The binder in this study came to cover a surface of a DOMON-like domain-containing protein from Pseudomonadota. That surface is built from β-strands and their adjoining loops, where tryptophans, tyrosines and a phenylalanine lie among acidic residues and arginines.

Target sequence: MRSDSVQLHIAPPGTKMVWRRLDGYAIEHGVIGPVESDLLAHYQWEGEPCSMYFFCIRCAGDEVCFDHATYESLFPLEVGKSVAFRRSIGQWEWINRINVIDTERLSLDFGEVDTFVLACETQGQNNPFHVKNDIWYAPSIGWNVQFRYQDSRGESYGWQAIEFIPPH

Starting binder, an 81-residue minibinder: MSLREISPPLEVKGPDGPITVRVFRSDDGEVKVLLFSDDEELSEEEVRELLKNPEFASAVIKTLLSFGLFDAAKEVKKRIR

Computed backbone of the complex, before any changes:
Amino acid sequence: MRSDSVQLHIAPPGTKMVWRRLDGYAIEHGVIGPVESDLLAHYQWEGEPCSMYFFCIRCAGDEVCFDHATYESLFPLEVGKSVAFRRSIGQWEWINRINVIDTERLSLDFGEVDTFVLACETQGQNNPFHVKNDIWYAPSIGWNVQFRYQDSRGESYGWQAIEFIPPH
Amino acid sequence: MSLREISPPLEVKGPDGPITVRVFRSDDGEVKVLLFSDDEELSEEEVRELLKNPEFASAVIKTLLSFGLFDAAKEVKKRIR
């Protein structure tokens, strides 16, 4: 049986994603790009620049918020790999953890896709706040196709991709 | 009206120093985003003036999105228009 591991693939800049809320009716649009490197791309959500980087790396503004070498050690993706790195926002210190926890085949509106499931946790170090984002990365598409947010204050929601539109 | 805080304390660099962004949900389910300087809430006029700065507005929206606070980001976006 073949080992499940995959090198990172990022969809072409300009690729459009259409999302549906998992627990509601809202539809949102995103655009992938610009590409920052082979391992990182920006994302525009509803026309706004977004800090939701690929693979749970989230930076605000122009801050440096992750360790590139540590992040790169996740690749090729393989269930059981994990990394942790620190993030500072003003006076607040956070530890981010990314764990590749599973694979899952999803039935999306545009077809079935195989995904890696990444559990992305952010824990406050000088405050009690905790966030868990699970994301489903689809290698055949080059982007996340589902995510689920939960936090320590009771917020919970998620989004699933319902359309994937290449730039050409 | 009763407000429940739903965000961590989020700090954003403003043109005149750090601004704290705090997100609340009201009893009717609406999201409210409040901005603070030196622990004092900024007035609606002050917030509107700050959000005219596109780099600051983008930084607020990006920070909210980085914690998955999508409804809050939408609320801020409405206030820019």

Nothing was measured in a laboratory: all structures and all changes in binding were a model's predictions.

## Mutant 1: R25N and A73L

R25N removed a positive charge from the binder's second strand, and A73L enlarged a side chain on its third helix. The starting design could not be placed reliably on the target, so neither original residue had identifiable partners. With these mutations, the binder's predicted hold loosened. The mutant's placement was also uncertain, leaving the loss unexplained.

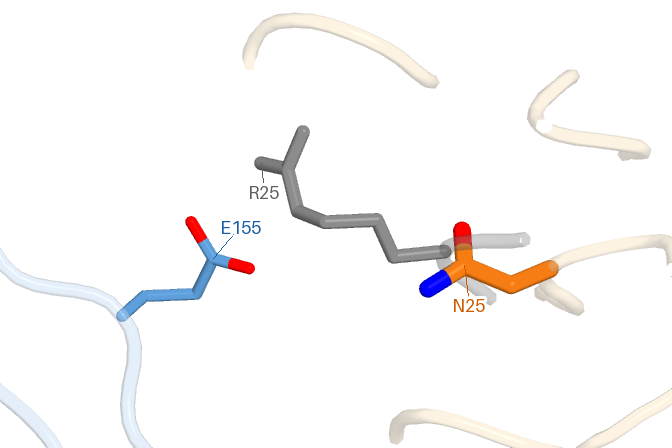
R25N near target E155, with the old side chain in gray, the new one in orange and the target in blue. Dashes in these pictures mark polar contacts in a single prediction; the description keeps to bonds found in a majority of the models.

## Mutant 2: E11A and A73L

Here A73L was paired with E11A, which cut an acidic side chain on the binder's first strand down to a methyl group. Relative to the start, the pair made a poorer predicted binder. No dependable binding mode emerged to show why.

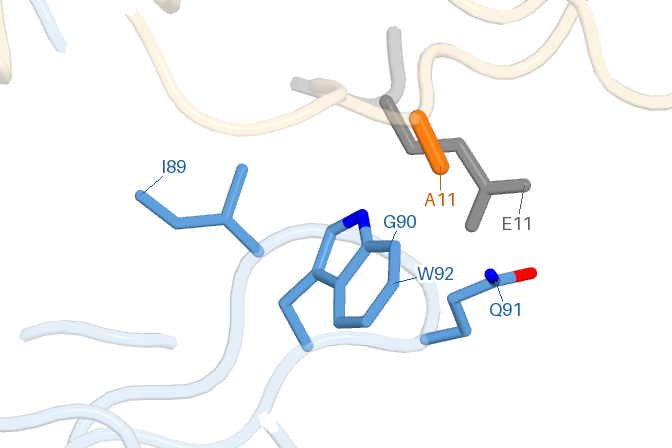
E11A beside target I89, G90, Q91 and W92.

## Mutant 3: G68D and L69E

G68D and L69E put two negative charges in the loop between the binder's second and third helices, replacing a flexible glycine and a hydrophobic leucine. The variant showed poorer computed binding. Without a settled position on the target, the effects of charge, flexibility and lost hydrophobic surface could not be separated.

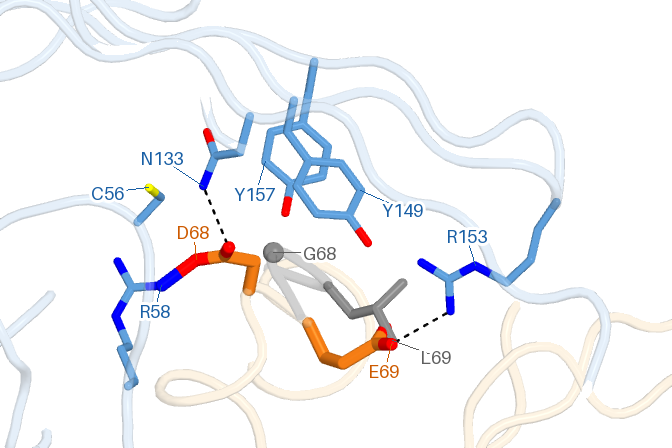
G68D and L69E with target C56, R58, N133, Y149, R153 and Y157.

## Mutant 4: R4H and L65Y

R4H shortened a basic residue in the binder's N-terminal loop, while L65Y placed an aromatic ring on the second helix. The modelled grip on the target weakened. Neither new side chain could be assigned trustworthy contacts.

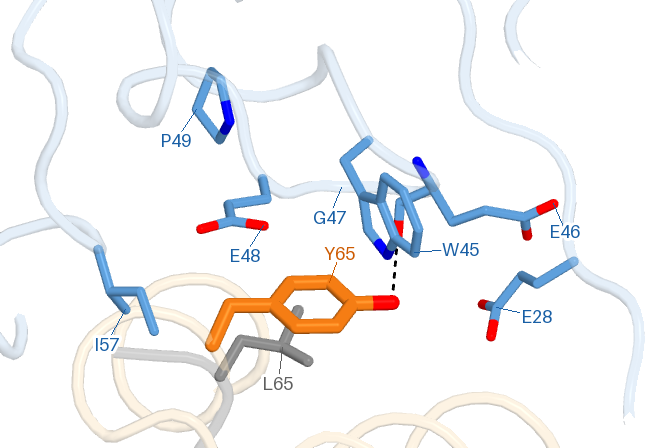
L65Y among target E28, W45, E46, E48, P49 and I57.

## Mutant 5: G68L and D71Q

G68L gave the binder's loop glycine a hydrophobic side chain, and D71Q neutralized an acid on the third helix. Compared with the start, this was predicted to be a weaker binder. Its position remained unresolved, as did the cause.

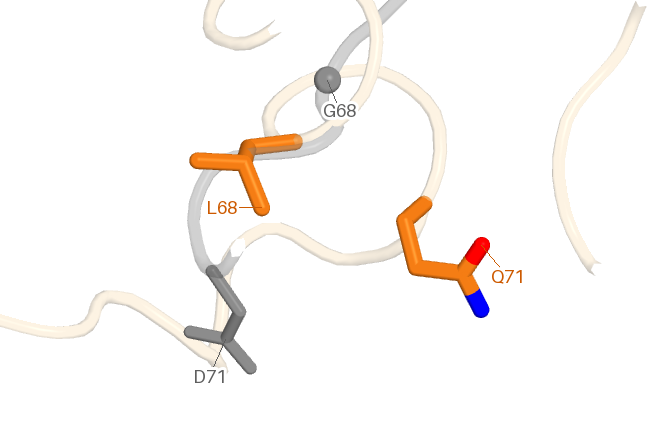
D71Q and G68L, with the old binder laid onto the new pose and no target residue close enough to draw.

## Mutant 6: F67M and D71W

F67M exchanged a ring at the end of the binder's second helix for a flexible chain, and D71W replaced a small acid with a bulky indole. The variant showed reduced binding in the model. The complex was too uncertain to implicate either mutation.

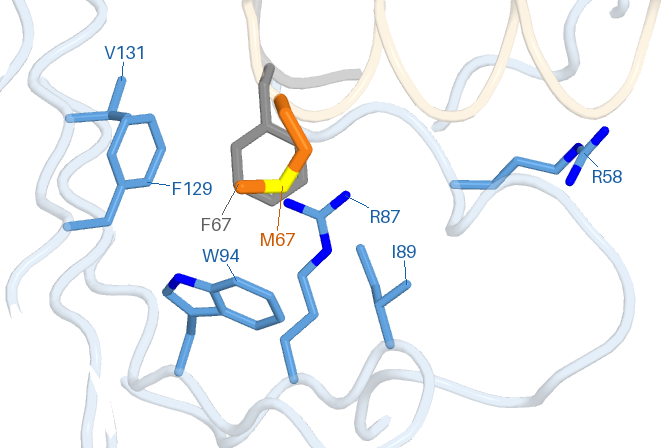
F67M with target R58, R87, I89, W94, F129 and V131.

## Mutant 7: R25E and F67L

R25E reversed a charge on the binder's second strand, while F67L kept position 67 hydrophobic but removed its ring. The predicted hold slackened, again without a reliable pose. Both replacements of F67 had now accompanied losses, hinting that the ring mattered, although neither was tested alone.

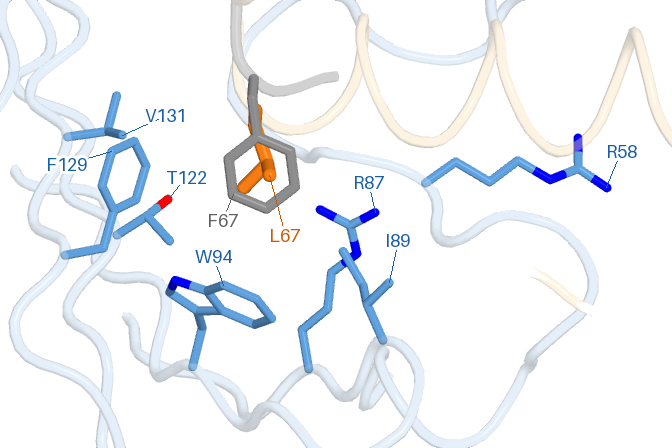
F67L with target R58, R87, I89, W94, T122, F129 and V131.

## Mutant 8: S58F and G68L

S58F, on the binder's second helix, joined G68L in turning small residues into large hydrophobic ones. Against the starting design, the result was a poorer computed binder. The added nonpolar surface did not produce a well-defined interface.

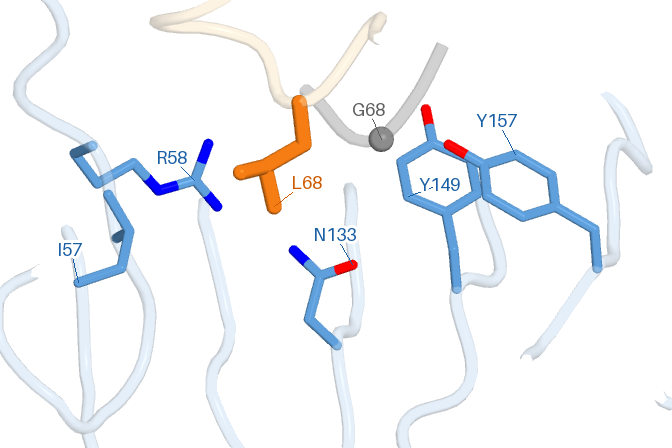
G68L near target I57, R58, N133, Y149 and Y157.

## Mutant 9: E11I and A73M

E11I put a β-branched residue, generally well suited to strands, in the binder's first strand, and A73M lengthened the alanine on the third helix. The variant showed weaker predicted binding, with no credible contacts to account for it. The start remained the best design so far.

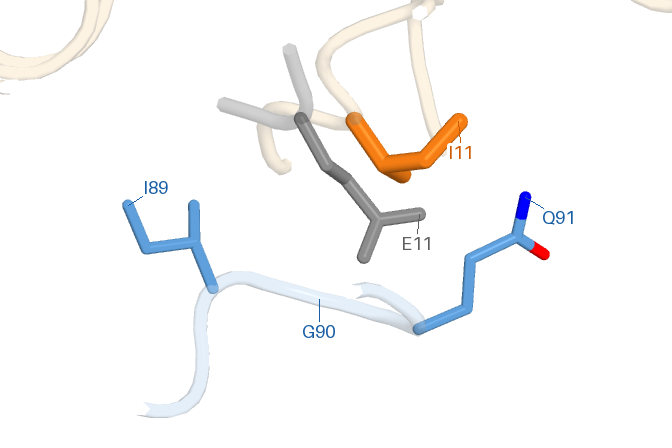
E11I beside target I89, G90 and Q91.

## Mutant 10: K62N and G68N

K62N removed a positive charge from the binder's second helix, and G68N added a small amide to the following loop. Neither old residue had known partners. With this pair, the predicted hold tightened, and both mutations were carried forward.

The binder now adopted a defined pose. Its N62 lay against target S51, while its N68 touched target Y149 and made a backbone hydrogen bond to target Y157. A neutral amide may have suited these tyrosines better than aspartate or leucine, but K62N could also have been responsible.

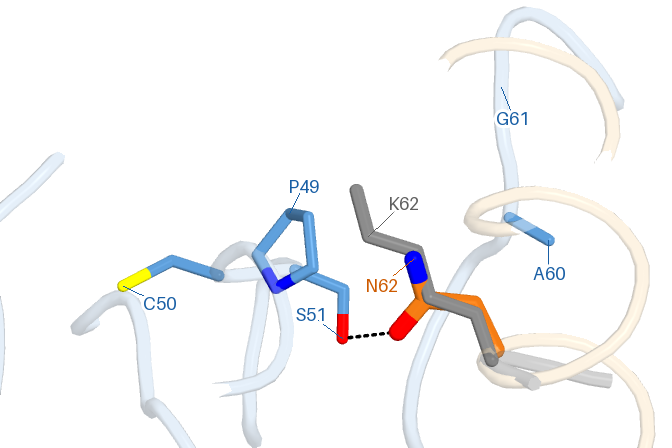
K62N with target P49, C50, S51, A60 and G61.

## Mutant 11: P8M and F67S

P8M replaced a proline in the binder's N-terminal loop that rested on target W94 and F129. F67S replaced a ring that contacted target I89 and W94. Relative to the best design so far, this was a far poorer predicted binder, and the defined pose disappeared. Proline and phenylalanine both stack well against tryptophan, so the pair probably dismantled a hydrophobic cluster around target W94.

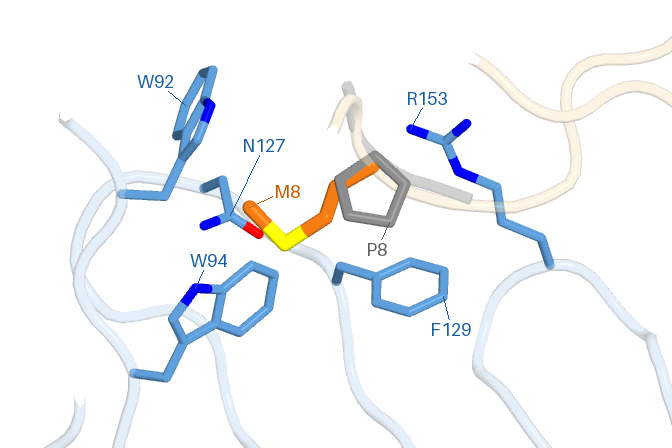
P8M, with the variant laid onto the earlier design's pose, near target W92, W94, N127, F129 and R153.

## Mutant 12: S58R and K74H

S58R lengthened a serine on the binder's second helix that only grazed target P49. K74H replaced a lysine on the third helix that formed a salt bridge with target E28. The variant showed better computed binding and became the best design so far.

Binder R58 still just brushed P49, but H74 hydrogen-bonded to target E28 and nestled against E28, W45 and E46. Binder I61 also gained contact with target W45, and binder N62 with target A60. Histidine plausibly offered both a polar partner for the acid and a flat face for the tryptophan, though its contribution was not isolated.

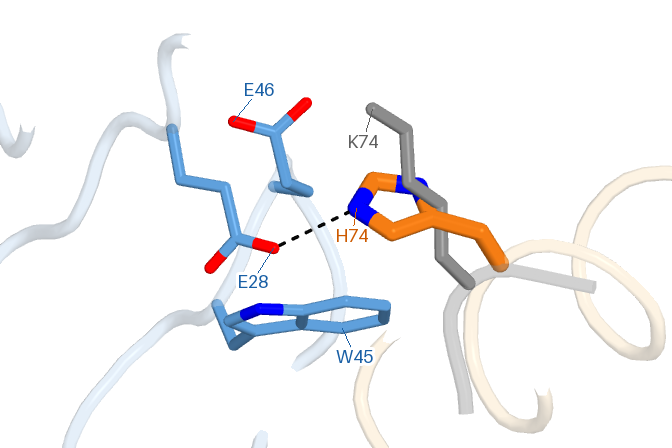
K74H with target E28, W45 and E46.

## Mutant 13: I61R and N62L

I61R and N62L altered neighbors on the binder's second helix. I61 had leaned on target W45 and E48, and N62 on target C50 and A60. The modelled hold loosened sharply, and the binder could no longer be placed with confidence. Substituting a long, charged side chain for a compact hydrophobic one may have disrupted packing at W45, and losing the amide may have added to the cost.

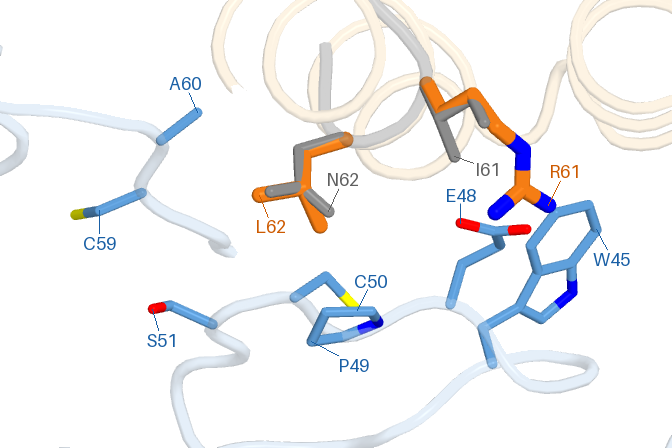
N62L and I61R, with the variant laid onto the earlier design's pose, near target W45, E48, P49, C50, S51, C59 and A60.

## Mutant 14: S26D and T63I

S26D on the binder's second strand and T63I on its second helix changed residues that had no consistent contact with the target. Relative to the best design so far, they made a better predicted binder, and both were kept.

Binder D26 still lacked a steady partner, whereas I63 reached target I89. Elsewhere, backbone hydrogen bonds from binder L65 to target R58 and from binder N68 to target Y157 were lost, as was contact between binder F70 and Y157. The new isoleucine pairing may have outweighed these losses, although an effect of D26 could not be excluded.

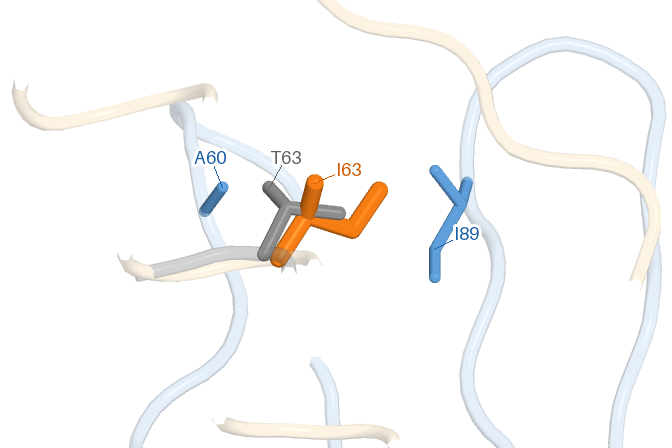
T63I with target A60 and I89.

## Mutant 15: S7M and R25Y

S7M changed a binder loop residue that made a backbone hydrogen bond to target R153. R25Y replaced an arginine that formed a salt bridge with target E155 and a hydrogen bond with target Y157. The variant showed improved binding in the model, and both mutations were retained.

Binder M7 settled onto target W94 and F129, and binder Y25 onto target R153. Binder I6 left target E155 for D151 and R153, adding a backbone-to-backbone hydrogen bond with F129. Binder R4 lost its salt bridge to E155 and its hydrogen bond to the R153 backbone. Together, the mutations seem to have traded polar links, for which water competes, for fuller coverage of the aromatic patch.

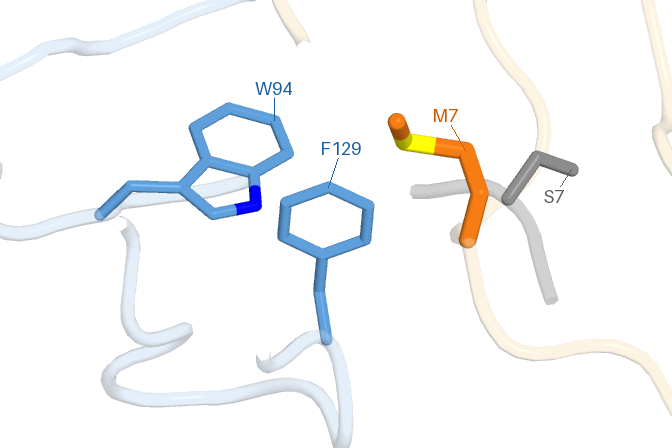
S7M, with the old binder laid onto the new pose, beside target W94 and F129.

## Mutant 16: L65K and A73V

L65K on the binder's second helix and A73V on its third changed two residues that both lay against target W45. The predicted hold became much looser, and the mutant was dropped.

Binder K65 formed a salt bridge with target E48, but V73 had no stable contact. Binder R58 parted from target P49, binder I61 parted from W45, and binder H74 lost its hydrogen bond to target E28. The new charge pair apparently could not compensate for disturbed packing around the tryptophan.

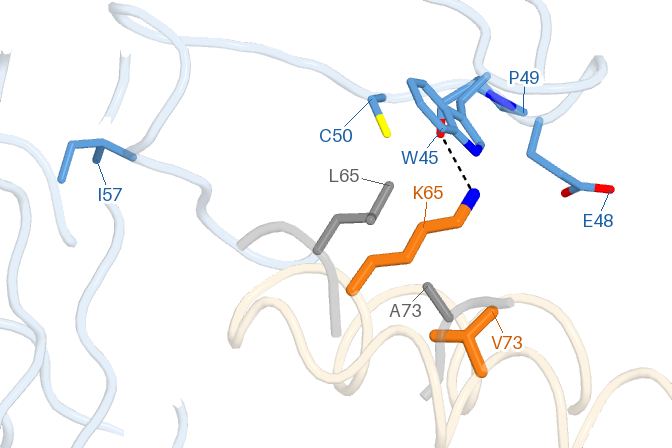
L65K and A73V with target W45, E48, P49, C50 and I57.

## The best design and its lessons

Mutant 15 was the best design overall, carrying S7M, R25Y, S26D, S58R, K62N, T63I, G68N and K74H. It was predicted to bind far better than the start, through a confidently modelled interface.

Final sequence: MSLREIMPPLEVKGPDGPITVRVFYDDDGEVKVLLFSDDEELSEEEVRELLKNPEFARAVINILLSFNLFDAAHEVKKRIR

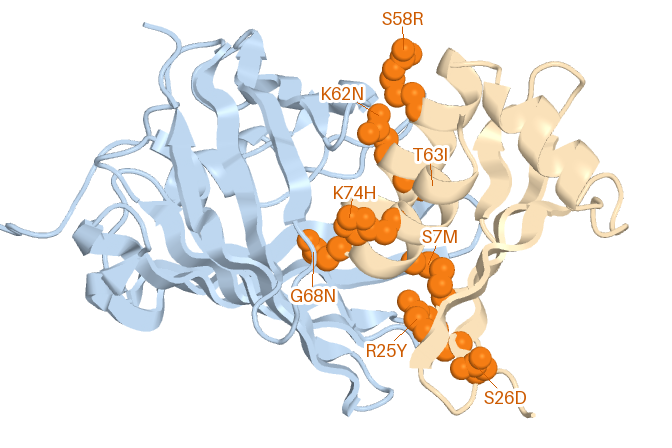
The whole final complex, with the target in pale blue, the binder in pale orange and side chains that differ from the start as orange spheres.

The predictions favored hydrophobic coverage of two aromatic patches on the target. Binder M7, P8, L10 and F67 gathered around target W94, with M7, F67 and L69 also covering target F129. Binder I61, L65, A73, H74 and K77 surrounded target W45. These patches appeared to call for methionine at binder position 7, proline at 8, an aromatic ring at 67, aliphatic side chains at 61 and 65, and a small residue at 73.

The favored polar contacts accompanied this packing. Binder H74 hydrogen-bonded to target E28, binder S66 to target R87, and the backbone of binder I6 to that of target F129. Salt bridges joined binder K77 to target E48 and binder D71 to target R153, against which binder Y25 also rested.

Because mutations always came in pairs, preferences at single positions remained inferences. Within that limit, the predictions argued against removing the ring at binder position 67 or the acid at 71, enlarging A73, or putting a positive charge at 61 or 65. They favored preserving close packing around target W45 and W94, even where giving it up offered a new salt bridge.